Q: The target is an SMI1/KNR4 family protein from Bacillales, with this sequence: MSWSNYERALILLEQNKEECDFVGERSELLIDKAEKELGIKFSKMYRHFLNSFGAGNFGSQEIYGVLQDDFENSSVPDAIWYTLTERKETGLPDKFLII

The starting antibody Fv, numbered sequentially along its heavy (HC) and light (LC) chains, is: VH: EVQLVESGGGLVQPGGSLRLSCAASGFTFSDYAMNWVRQAPGKGLEWVGEIETKAQDSTTHYAESVKGRFTISRDDSKNSLYLQMNSLKTEDTAVYYCAREVNVDEILGNTLGNFGPWGQGTTVTVSS VL: DIVMTQTPLSLSVTPGQPASISCKSSQSVILFGVVTALNWVLQKPGQSPQRLIYEGSNRFSGVPDRFSGSGSGTDFTLKISRVEAEDVGVYYCMQDLDLKTFGQGTKLEIK

A: Every structure and binding outcome here is a computer prediction, not a measurement.

Q: Would tryptophan in place of LC Asp98 hurt how this binder sticks to the target?

A: Yes, it's predicted to hurt. This CDR-L3 aspartate only grazes target Met1, whereas tryptophan packs against it. That closer contact doesn't explain the loss.

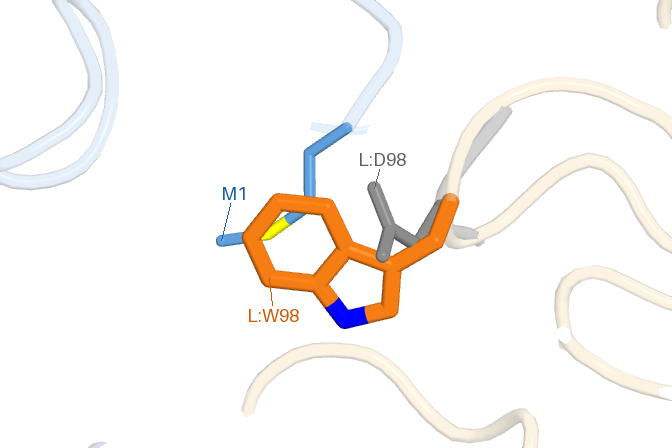
Tryptophan (orange) in place of LC Asp98 (gray), with target Met1 in blue. Throughout, dashed lines are the polar contacts of just the one model drawn; the text goes by what most predictions agree on, which may be fewer bonds.

Q: Consider arginine in place of HC Glu101, with valine in place of LC Leu97. Does that raise, lower, or preserve binding?

A: It lowers predicted binding sharply. Glu101 in CDR-H3 hydrogen-bonds to target Ser2, and Leu97 in CDR-L3 bonds backbone to backbone with target Met1. The mutant cannot be placed reliably, so its contacts are unknown. The charge reversal is a plausible cause, but the edits come together.

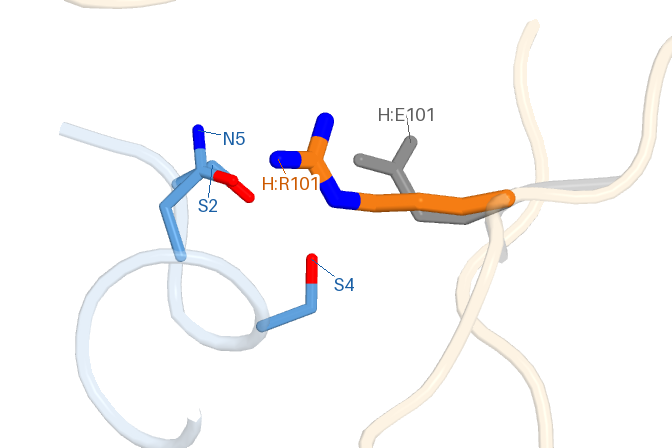
Arginine in place of HC Glu101, overlaid on the earlier pose, with target Ser2, Ser4 and Asn5.

Q: Does aspartate in place of HC Gln56 cost us anything in binding?

A: Yes, some predicted binding is lost. This CDR-H2 position still lies against target Trp3, and its hydrogen bond to target Lys44 becomes a salt bridge. However, HC Glu101 loses its bond to target Ser2, and HC Val104 comes off target Arg8, which may outweigh the new charge pair.

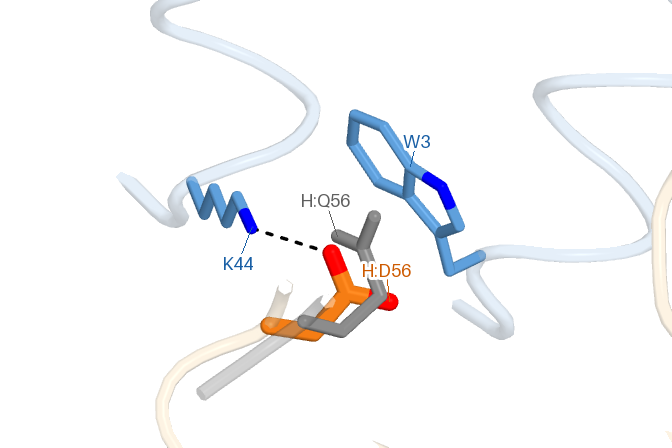
Aspartate in place of HC Gln56, with target Trp3 and Lys44.

Q: Any binding penalty from histidine in place of LC Ala37, plus asparagine in place of LC Asp96?

A: Yes, a large predicted penalty. Ala37 in CDR-L1 brushes target Asn5, which Asp96 in CDR-L3 holds through hydrogen bonding, partly by the backbone. No trustworthy pose emerges for the mutant. The fit around that target asparagine may be disturbed by either edit or both.

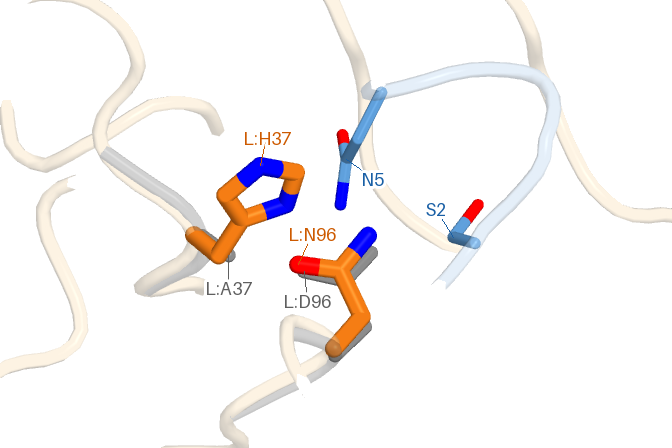
Histidine in place of LC Ala37 and asparagine in place of LC Asp96, overlaid on the earlier pose, with target Ser2 and Asn5.

Q: Would histidine in place of HC Glu101 hurt binding?

A: Yes, it's expected to hurt. The mutant's placement is uncertain, so the fate of the hydrogen bond to target Ser2 is unknown. A carboxylate is a good acceptor for a serine hydroxyl, and this single edit suggests that histidine is a poor substitute.

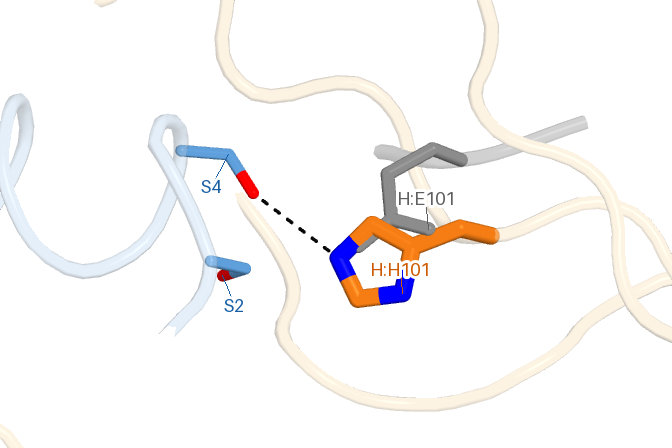
Histidine in place of HC Glu101, with target Ser2 and Ser4.

Q: Consider leucine in place of LC Ala37. Does it raise, lower, or preserve binding?

A: It raises predicted binding, and this mutant replaces the start as the running best. Leucine rests against target Asn5, which alanine hardly reaches, so it probably fills a gap. HC Glu52 also gains contact with target Ser2 and a hydrogen bond to the backbone of target Trp3, while HC Val104 meets target Ile11. In exchange, LC Leu31 leaves target Asn5 and Tyr6, and LC Val35 leaves target Arg8.

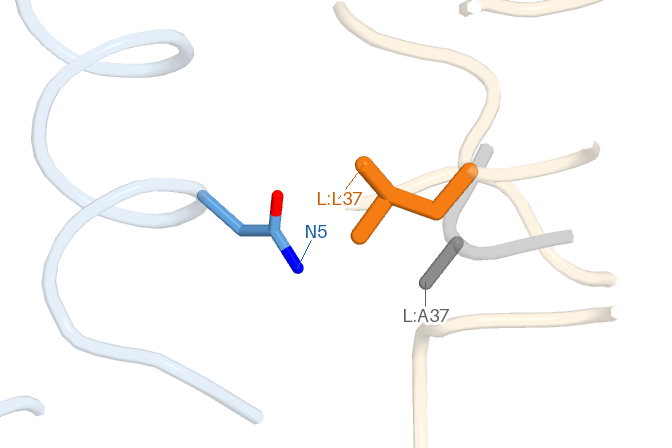
Leucine in place of LC Ala37, with target Asn5.

Q: Does asparagine in place of HC Gln56 cost us anything?

A: Yes, modelled binding drops. The shorter amide still touches target Trp3, but packing is lost between HC Glu52 and target Ser2, and between HC Leu108 and target Ile11. The cost may therefore be indirect.

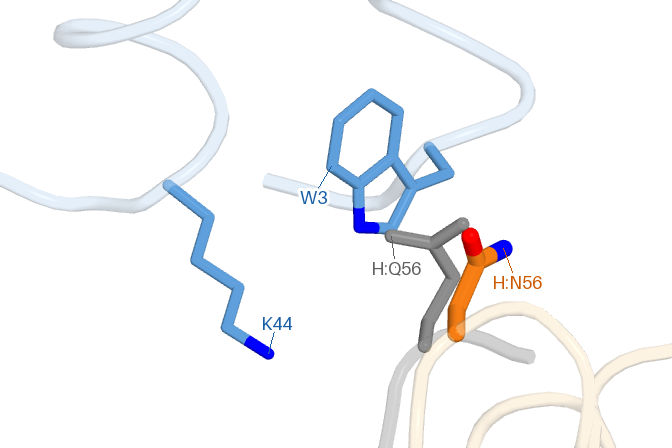
Asparagine in place of HC Gln56, with target Trp3 and Lys44.

Q: Any penalty from histidine in place of HC Gln56, together with asparagine in place of HC Gly109?

A: None; it's a predicted bonus, and both edits join the running best. Histidine stays against target Trp3 and adds a hydrogen bond to target Glu7, as its ring can both pack and donate hydrogen bonds. HC Glu52 gains packing with target Trp3, while HC Val104 loses target Ile11. Position 109 in CDR-H3 has no lasting target contact before or after. Histidine looks the likelier contributor, though this pair cannot establish that.

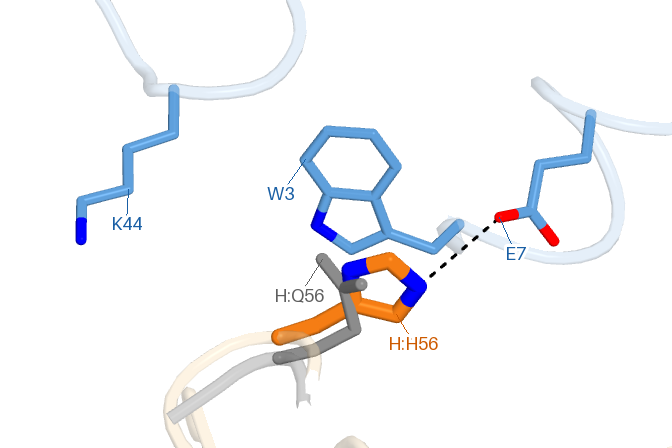
Histidine in place of HC Gln56, with target Trp3, Glu7 and Lys44.

Q: Would leucine in place of LC Gly33, with aspartate in place of LC Leu99, hurt how the binder sticks?

A: Yes, it's predicted to hurt badly. Gly33 in CDR-L1 skims target Phe58 and Gln61. Leucine presses against that glutamine, but neighbouring LC Phe32 loses target Ala9. Position 99 in CDR-L3 scarcely meets target Met1 either way. The loop may need glycine's flexibility, or the new charge may be unwelcome.

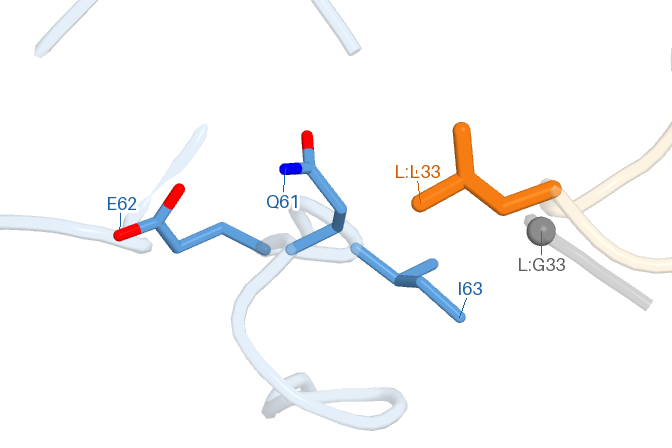
Leucine in place of LC Gly33, with target Gln61, Glu62 and Ile63.

Q: Consider phenylalanine in place of HC His56. Does binding rise, fall, or hold?

A: It falls, in the prediction. Phenylalanine keeps the contact with target Trp3 but cannot hydrogen-bond to target Glu7, and HC Glu52 loses its packing against the tryptophan. An aromatic ring alone seems insufficient here.

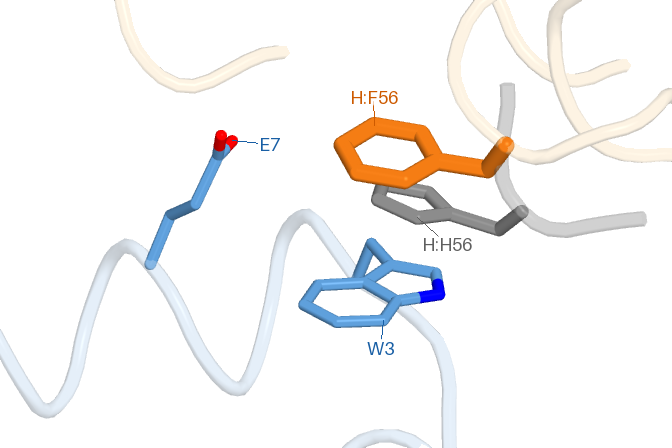
Phenylalanine in place of HC His56, with target Trp3 and Glu7.

Q: Does leucine in place of LC Val35 cost us any binding?

A: No, it gains predicted binding and is carried into the running best. At this stage the CDR-L1 valine touches target Ala9 and Leu12. Leucine keeps both and extends to Asn5 and Arg8 along the same target helix, so broader coverage probably explains the gain. HC Val104 also picks up target Ser4, though LC Glu55 loses packing against target Arg8.

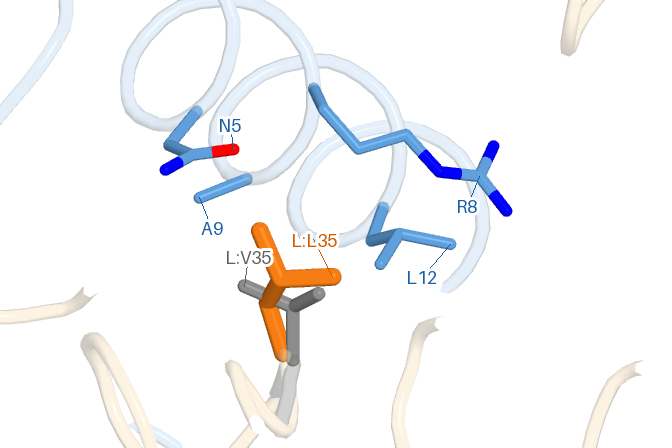
Leucine in place of LC Val35, with target Asn5, Arg8, Ala9 and Leu12.

Q: Any penalty from asparagine in place of HC His56, plus phenylalanine in place of LC Leu97?

A: None to speak of is predicted, and no bonus either, so neither edit is kept. In the running best, histidine now lacks its bond to target Glu7, and asparagine similarly rests on target Trp3. Leu97 now only grazes target Met1, whereas phenylalanine packs against it. LC Glu55 also regains packing with target Arg8. The edits could both be neutral, or could cancel.

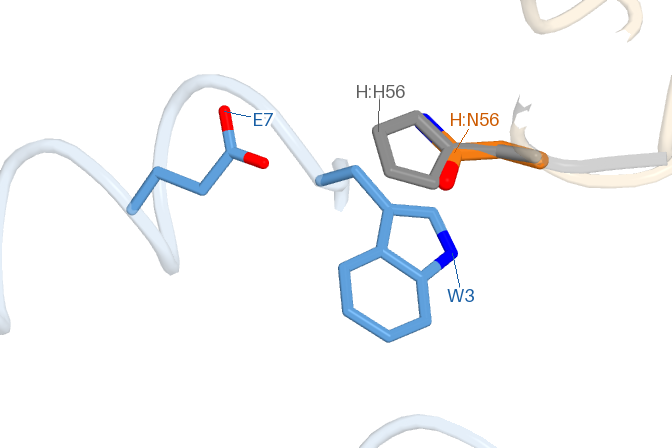
Asparagine in place of HC His56, with target Trp3 and Glu7.

Q: Would alanine in place of HC His56 hurt binding?

A: Yes, it's predicted to hurt. Alanine still touches target Trp3, but HC Glu52 stops packing there and HC Ile107 comes off target Arg8. A methyl group may be too small to support the surrounding fit.

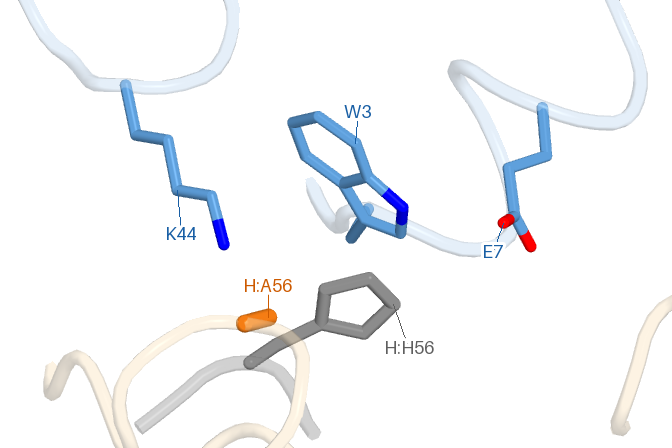
Alanine in place of HC His56, with target Trp3, Glu7 and Lys44.

Q: Consider valine in place of HC Ile107 and glutamate in place of HC Leu108. Do they raise, lower, or preserve binding?

A: They roughly preserve computed binding, and the running best stays unchanged. These CDR-H3 positions keep their respective contacts with target Arg8 and Ile11. Valine apparently reaches far enough, and glutamate's methylene groups may stand in for leucine.

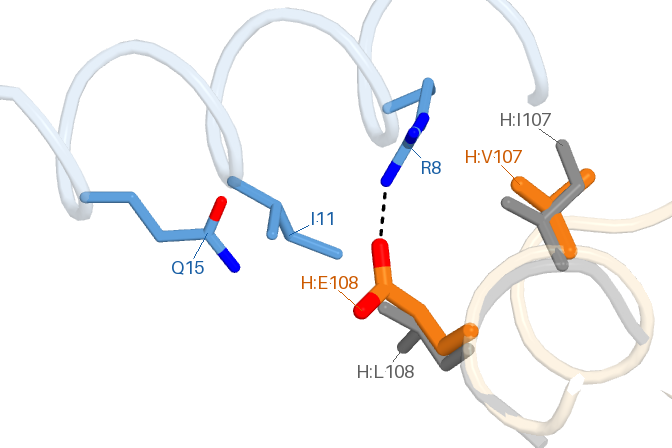
Valine in place of HC Ile107 and glutamate in place of HC Leu108, with target Arg8, Ile11 and Gln15.

Q: Does leucine in place of LC Gly33, with histidine in place of LC Leu97, cost us anything?

A: Yes, predicted binding weakens. The new leucine packs against target Phe58 and Gln61, which glycine only skims, and position 97 recovers its backbone hydrogen bond to target Met1. Yet LC Phe32 again loses target Ala9. That repeat casts suspicion on leucine at 33, although it never appears alone.

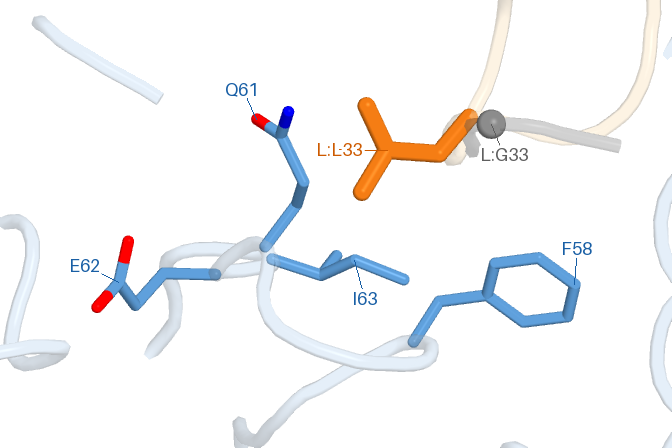
Leucine in place of LC Gly33, with target Phe58, Gln61, Glu62 and Ile63.

Q: Which design comes out best overall?

A: The one with leucine in place of both LC Val35 and LC Ala37, histidine in place of HC Gln56, and asparagine in place of HC Gly109. It is predicted to bind far better than the start, with moderate confidence in the modelled interface.

Its sequence is: VH: EVQLVESGGGLVQPGGSLRLSCAASGFTFSDYAMNWVRQAPGKGLEWVGEIETKAHDSTTHYAESVKGRFTISRDDSKNSLYLQMNSLKTEDTAVYYCAREVNVDEILNNTLGNFGPWGQGTTVTVSS VL: DIVMTQTPLSLSVTPGQPASISCKSSQSVILFGVLTLLNWVLQKPGQSPQRLIYEGSNRFSGVPDRFSGSGSGTDFTLKISRVEAEDVGVYYCMQDLDLKTFGQGTKLEIK

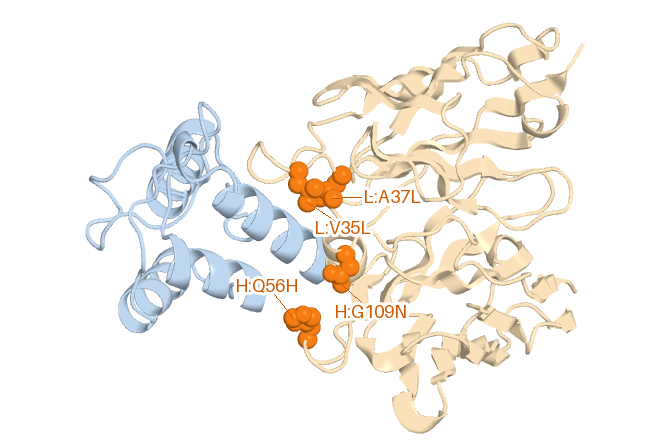
The final complex, with the target pale blue, the binder pale orange and side chains that differ from the start as orange spheres.

Q: What does this target want from a binder?

A: The predictions favor nonpolar coverage of the target's N-terminal helix. Leucines at LC 35 and 37 each help as single edits, together covering target Asn5, Arg8, Ala9 and Leu12. Nearby, LC Phe32 and Val34 cover a hydrophobic patch that includes target Tyr6, Leu13, Phe49, Phe58 and Ile63, while HC Val104 lies along the helix, though alternatives at these positions are untested.

Around that packing, the favored design keeps acidic partners: HC Glu101 for target Ser2, HC Glu52 for the target Trp3 backbone, LC Asp96 for target Asn5, and salt bridges from HC Asp57 to target Lys44 and from LC Glu55 to target Arg8. At HC 56, beside target Trp3, histidine's combination of size and polarity seems preferred. HC 107 and 108 appear more tolerant.

The predictions disfavor aspartate, asparagine, alanine or phenylalanine as lone edits at HC 56, histidine at HC 101, and tryptophan at LC 98. Paired edits also argue, less directly, for keeping LC Gly33 and Asp96 and avoiding arginine at HC 101. Added bulk fares best along the helix, while extra packing against target Met1 or Gln61 comes with no predicted gain.